User: The target is an oxidoreductase from Alphaproteobacteria: MKLIRDGKIAKDEWSYETESPKLPLKKPTIVDYEVWESTKDELLKQDVQIGVKLKSDQSPDLISKDLEQIGIVVLEFPLFRDGRPFSYAVLLRSRYNYKKEIRAVGNILQDQFNFLQRCGFSSVKVSEDIDETIWEKSVSRIKHVYQWSVDKSVPIKELRKKQ

The starting nanobody, numbered sequentially: QVQLQESGGGLVQPGGSLRLSCAASGRTFSDDTNSWFRQAPGKEREFVAVALFSEGKIFYADSVQGRFTVSRDDAKNTVYLQMNSLKPEDTAVYYCAITKTLRGGRAKLYWGQGTQVTVSA

Modelled complex:
């Protein structure tokens, strides 16, 4: 698996844990929501950033009160593709004003990269077979046409005037 | 518990328009997320649109941006997909989906049965 962040191959500095990790943590750590729910108080005492992974049946409402303390939100795309992870990213950005990294993992198709960016995803984990230049071109085009994080309520025509 | 019924599909010439409807039984759309998908013969199901009406945000796939519009009528408990400037590559079965956040923060996905749209000269 390789990580694409901001249009480039990036080093993934996060550990991913599906079960309660041994403390103390030595690296930034992403946990499944179930682990977050049961161990949140201990995880927040650690000297590293904590992230949470949501499955497609786990709404961002589950963590909405904790978002200021969460360093990354990871949204999992299931094998049977549905639209829920897209909508979760939109909710995180628009309803909950989450400004940190939103990452896509799981069953992700190359032709979804532009849409992922428009929904508010900032990184994606893909197989080694995916050509990262496709993501780079999509990110570069978005940055030249409009700035998602700067003014997402501004019509594209107005964004083009500012560039 | 929630049943979705799509309608409005059919045969249309290139450049034409269709309006798909997605009617829900037993609930309102006011707090839900609507998504539209389509699946052409022999292809993977692809995303068309997501609407978070409570947020005033609607996002479209690049292939339909500027041609398709999602709207709703709360009195009729119905969501619409207005499809203008239709092209042969828009030919597919179109699916409506609704995501409801349940008590406890779990999200449930409801699918319609699909409606055929065929764009052909």
């Amino acid at each position: 698996m390789k990580l694409i962040r901001d249009g480039k191959i990036a080093k993934d500095e996060w550990s991913y844990e599906t079960e309660s990790p041994k403390l103390p943590l030595k690296k930034p750590t992403i946990v499944d929501y179930e682990v977050w729910e049961s161990t949140k108080d201990e995880l927040l005492k650690q000297d590293v950033q904590i992230g949470v992974k949501l499955k497609s049946d786990q709404s961002p409402d589950l963590i909405s009160k904790d978002l200021e303390q969460i360093g990354i939100v990871v949204l999992e795309f299931p094998l049977f593709r549905d639209g829920r992870p897209f909508s979760y990213a939109v909710l995180l950005r628009s309803r909950y004003n989450y400004k940190k990294e939103i990452r896509a993992v799981g069953n992700i198709l190359q032709d979804q990269f532009n849409f992922l960016q428009r929904c508010g995803f900032s990184s994606v984990k893909v197989s080694e077979d995916i050509d990262e230049t496709i993501w780079e071109k999509s990110v570069s085009r978005i940055k030249h046409v409009y700035q998602w994080s700067v003014d997402k309520s501004v019509p594209i025509k107005e964004l083009r005037k500012k560039q | 518990q929630v049943q979705l019924q799509e309608s409005g599909g059919g045969l249309v010439q290139p450049g034409g328009s269709l309006r798909l409807s997605c009617a829900a039984s037993g609930r309102t759309f006011s707090d839900d997320t609507n998504s539209w998908f389509r699946q052409a013969p022999g292809k993977e199901r692809e995303f068309v649109a997501v609407a978070l009406f409570s947020e005033g945000k609607i996002f479209y796939a690049d292939s339909v941006q500027g041609r398709f519009t999602v709207s709703r009528d709360d009195a009729k408990n119905t969501v619409y997909l207005q499809m203008n400037s239709l092209k042969p590559e828009d030919t597919a079965v179109y699916y409506c989906a609704i995501t409801k956040t349940l008590r406890g923060g779990r999200a449930k996905l409801y699918w319609g049965q699909g409606t055929q749209v065929t764009v052909s000269a």

Advisor: All structures and binding effects here are computed, not measured.

User: What does S54Y/G105A do to the nanobody?

Advisor: Predicted binding is greatly reduced. In the baseline, S54 in CDR2 hydrogen-bonds to target R95, and G105 in CDR3 pairs backbones with target S59. Larger residues may crowd these spots, but the variant has no reliable pose to inspect.

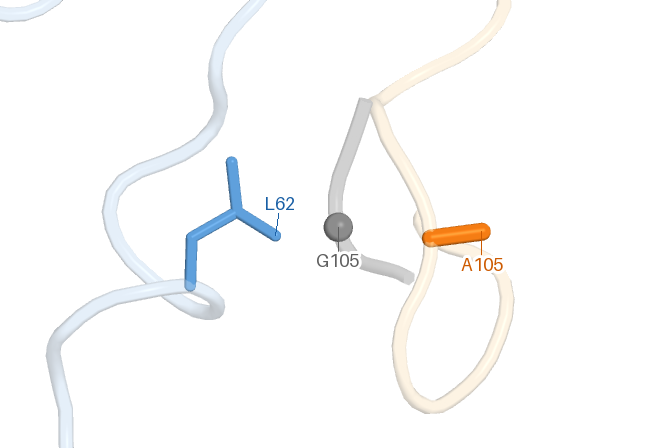
G105A near target L62, with old side chains gray, new ones orange and target residues blue. Here and below, any dashes link polar atoms that lie close in one sampled model; only those that persist from model to model count as bonds in the text.

User: And S54G/L109D?

Advisor: Again, predicted binding is sharply reduced, with no dependable pose. Glycine lacks the hydroxyl that bonds to target R95. CDR3's L109 rests against target D82 and R84, where aspartate could be repelled by D82.

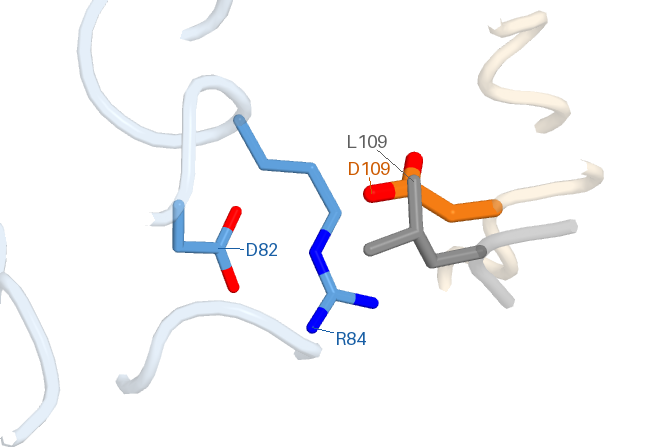
L109D with target D82 and R84.

User: What about L52M/E55Y in CDR2?

Advisor: This reduces predicted binding. M52 keeps target S87 and V90 but loses L91. Y55 still hydrogen-bonds to target R95, but cannot form glutamate's salt bridge. The pose moves, and binder S54 loses its bond to R95.

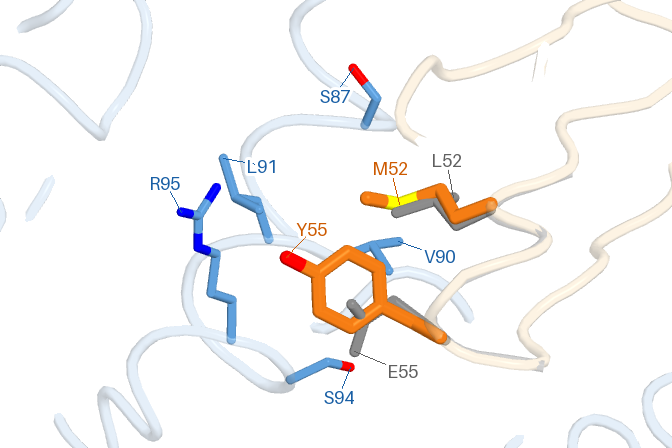
L52M/E55Y by target S87, V90, L91 and R95, with the old binder laid onto the new pose.

User: How does G105A/A107G fare?

Advisor: Predicted binding is reduced. A105 loses the backbone bond to target S59. G107 retains its backbone bonds to target D57 and R84 but, lacking a methyl group, stops packing against D57 and Y88. The nanobody also shifts.

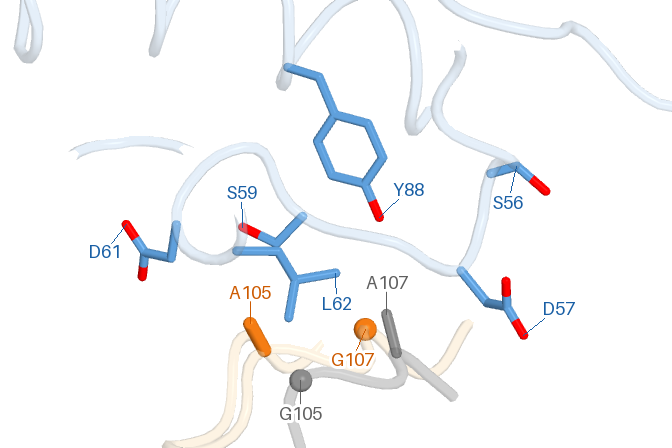
G105A/A107G with target D57, S59 and Y88.

User: What happens with T101S/L109A?

Advisor: Predicted binding is essentially unchanged, so the baseline stays. CDR3's T101 only grazes target S59, leaving serine little to lose. A109 gives up target D82 but keeps R84, while framework F47 picks up D82, perhaps compensating.

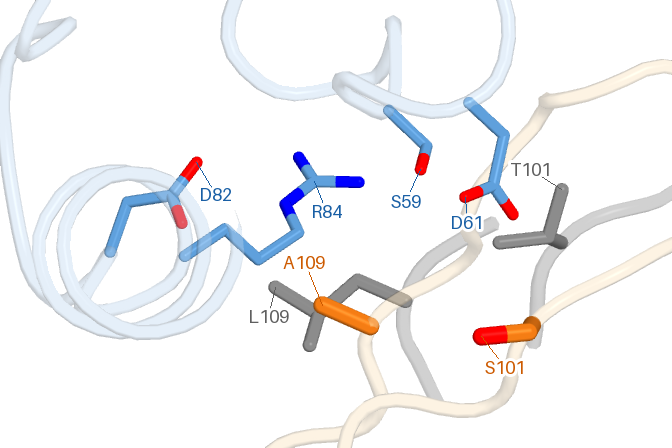
T101S/L109A with target S59, D82 and R84.

User: And E55G/L109R?

Advisor: The result is greatly reduced predicted binding, without a credible pose. Glycine removes the salt bridge to target R95 and the packing against L91, while arginine could be repelled by target R84. Either might be responsible.

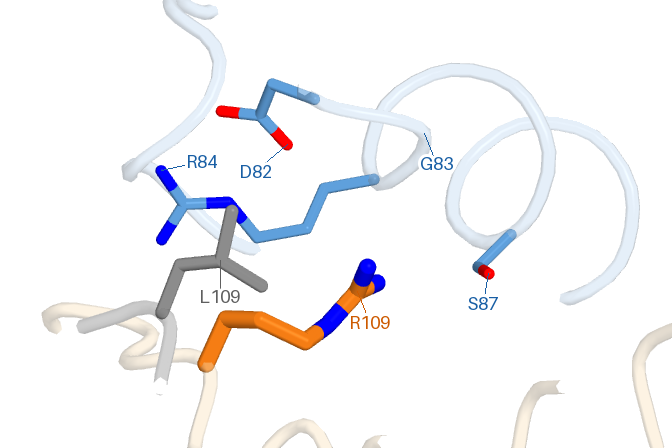
L109R with target D82 and R84.

User: What about T101S/L109D?

Advisor: Predicted binding is steeply reduced, and no pose is reliable. Since T101S is tolerated alongside alanine at 109, this points to the aspartate. Its short side chain probably holds negative charge too near target D82.

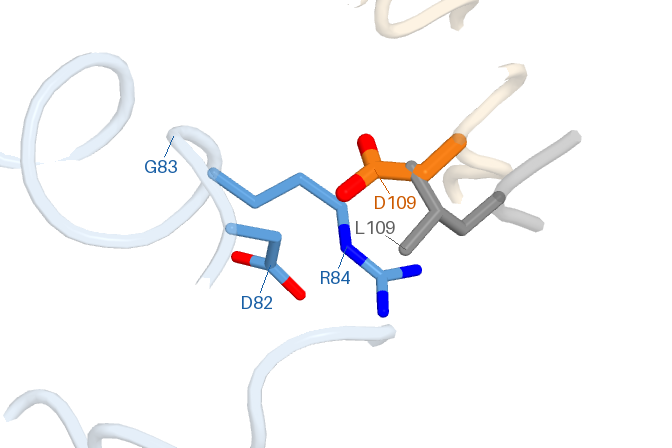
L109D with target D82, G83 and R84.

User: What does L52F/T101Q do?

Advisor: It reduces predicted binding. Q101, like threonine, just brushes target S59. F52 loses leucine's hold on target S87, V90 and L91, and the pose changes, suggesting that a rigid ring fits this helix face poorly.

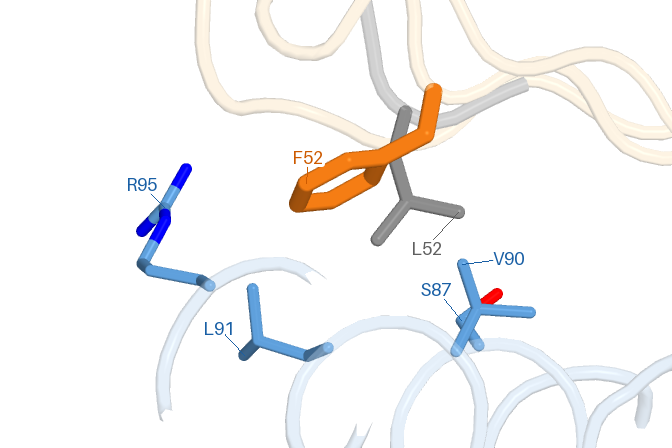
L52F with target S87, V90 and L91.

User: And T99W/L109E?

Advisor: Predicted binding is about unchanged, and neither mutation is kept. In a shifted pose, CDR3's W99 extends threonine's contact with target R84 to S87, Y88 and L91, and hydrogen-bonds to S87. E109 keeps R84 but sits near the like-charged D82. Gain and penalty may cancel.

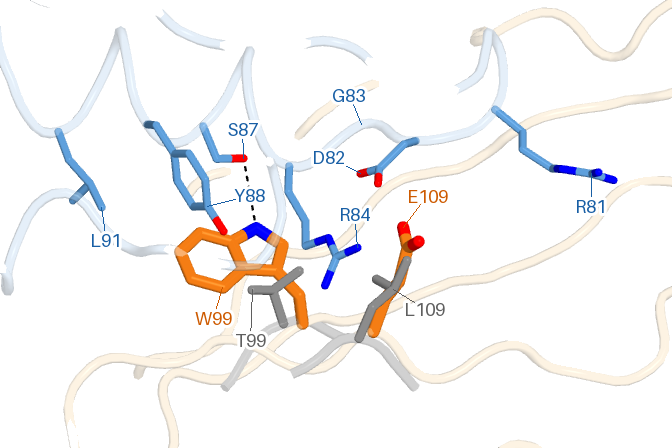
T99W/L109E with target D82, R84, S87, Y88 and L91.

User: How about G104R/L109K?

Advisor: Here predicted binding is reduced. R104 in CDR3 only skims target L62, as glycine does. K109 loses the packing against target D82 and keeps R84, whose positive charge may suit it poorly.

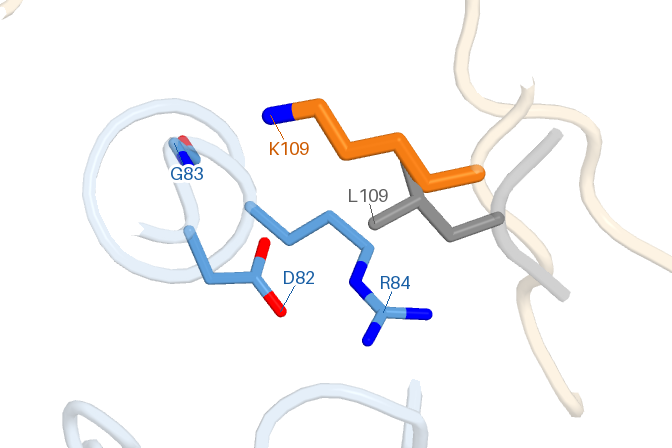
L109K with target D82 and R84.

User: What comes of F29S/K108E?

Advisor: Predicted binding is improved, making this the baseline. Position 29 in CDR1 has no lasting target contact either way, and 108 in CDR3 only grazes target R84. Elsewhere, binder D31 gains a salt bridge to target R95, and F47 meets target G83. Reversing the charge near R84 may help, but neither mutation is isolated.

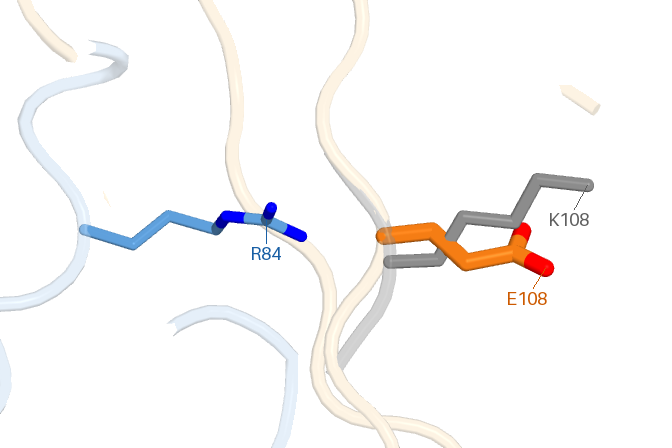
K108E with target R84.

User: And D31S/L109S on that baseline?

Advisor: Predicted binding is reduced. S31 in CDR1 gives up the salt bridge to target R95. Small, polar S109 loses target D82 and hardly reaches R84.

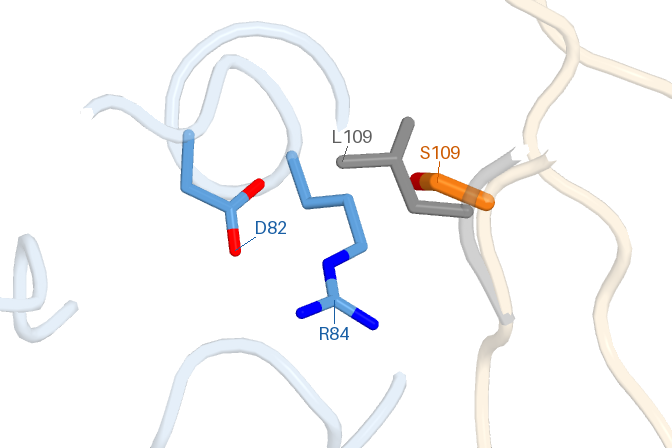
L109S with target D82 and R84.

User: What about T99V/G105Q?

Advisor: The pair reduces predicted binding. V99 packs against target R84 as threonine does. Q105 loses the backbone bond to target S59, and nearby binder A107 leaves target Y88. The loop may need glycine's flexibility here.

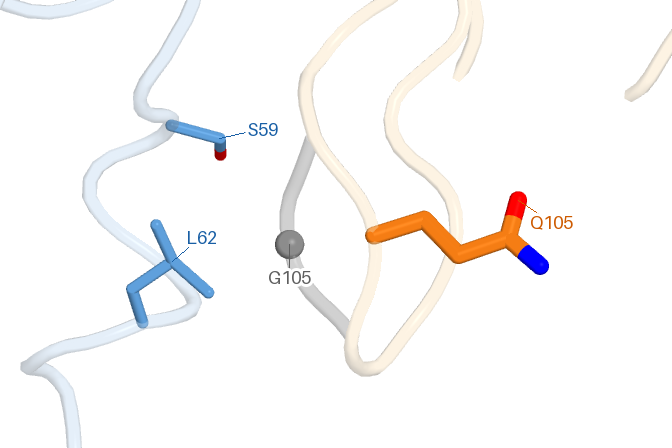
G105Q with target S59 and L62.

User: And D31S/L109A?

Advisor: This variant also has reduced predicted binding. The salt bridge to target R95 goes, and A109 keeps target R84 without D82. Alanine is tolerated earlier, so the cost may come from D31S or the combination.

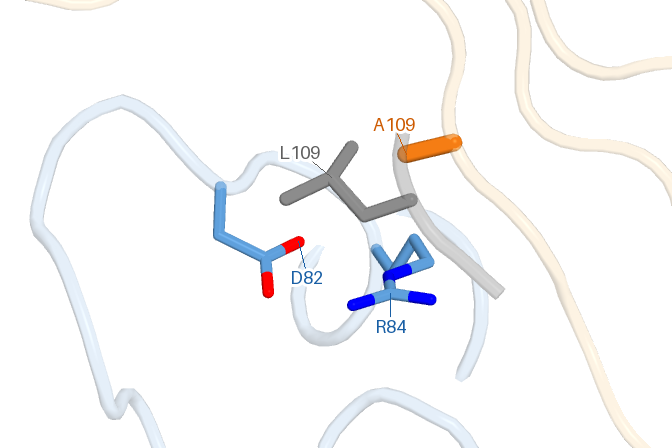
L109A with target D82 and R84.

User: What does L52N/F59Q do?

Advisor: Predicted binding is drastically reduced, leaving no trustworthy pose. In CDR2, L52 covers target S87, V90 and L91, while F59 covers V90, F115, R118 and C119. Polar amides probably suit this largely hydrophobic surface poorly.

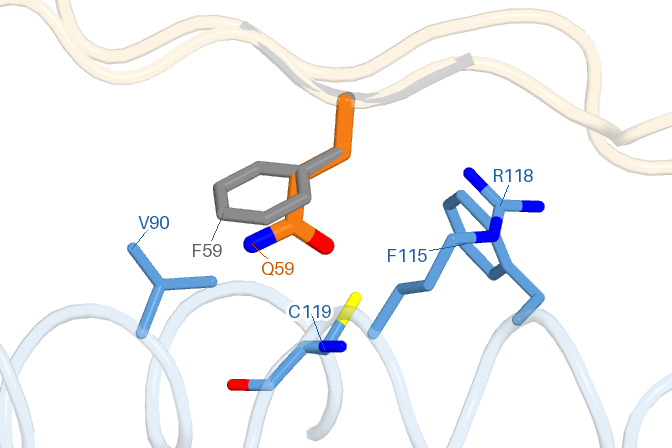
F59Q by target V90, F115, R118 and C119, with the variant laid onto the earlier pose.

User: How does D31S/T101I fare?

Advisor: It improves predicted binding and becomes the baseline. S31 again loses target R95. In the preceding baseline T101 packs against target S59; I101 reaches D61 too, and binder G105 adds a hydrogen bond to S59. The larger nonpolar side chain may seat CDR3 better, though it is not tested alone.

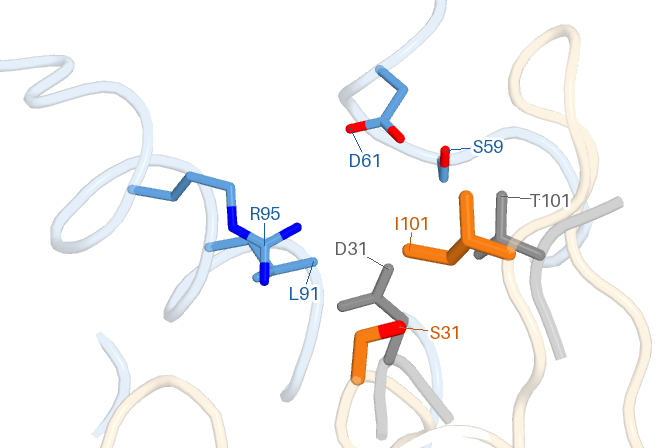
D31S/T101I with target S59, D61 and R95.

User: And T33P/S35T in CDR1?

Advisor: Predicted binding is improved, and both mutations are kept. P33 rests on target S87 like threonine, while T35 lightly touches G83 and S87, where serine has no steady contact. Framework Q39 and F47 gain contacts with target R81, though S54 loses target R95 and F59 loses F115 and C119. Proline may stiffen the loop, but the local contacts do not explain the gain.

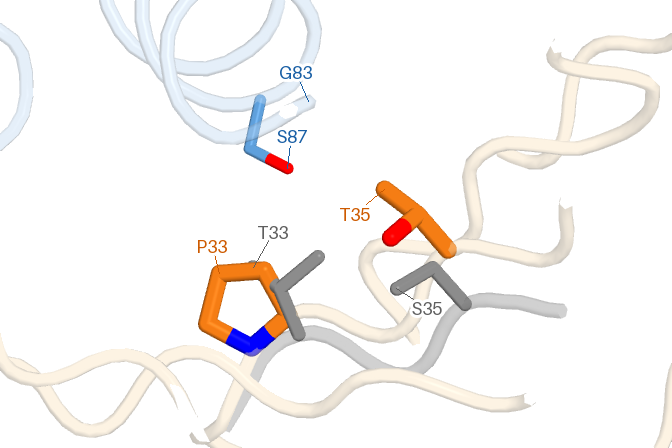
T33P/S35T with target G83 and S87.

User: Which design is best overall?

Advisor: This last variant, with greatly improved predicted binding over the start. It carries F29S/D31S/T33P/S35T/T101I/K108E: QVQLQESGGGLVQPGGSLRLSCAASGRTSSSDPNTWFRQAPGKEREFVAVALFSEGKIFYADSVQGRFTVSRDDAKNTVYLQMNSLKPEDTAVYYCAITKILRGGRAELYWGQGTQVTVSA

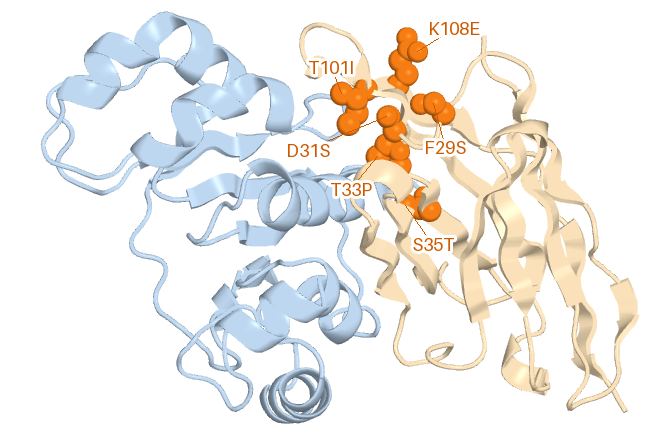
The final complex, with the target pale blue, the binder pale orange and side chains that differ from the start as orange spheres.

User: What does this target want from a binder?

Advisor: The predictions favor hydrophobic cover for target F86, S87, V90, L91 and F115, supplied by binder F47, V50, L52 and F59. Acidic side chains meet the surrounding arginines: binder E55 pairs with target R95, and D62 with R118 and R141. Framework Q39 hydrogen-bonds to target R81.

In CDR3, they favor G105 and A107, whose backbones bond to target S59 and D57, with isoleucine at 101 and leucine at 109 against target D82 and R84. Glutamate at 108, proline at 33 and threonine at 35 belong to improved variants, without individual credit.

They disfavor aspartate at 109 most clearly. With the caveat that mutations come in pairs, they also argue against positive charge at 109, enlarging G105, replacing L52 or E55, and making F59 polar.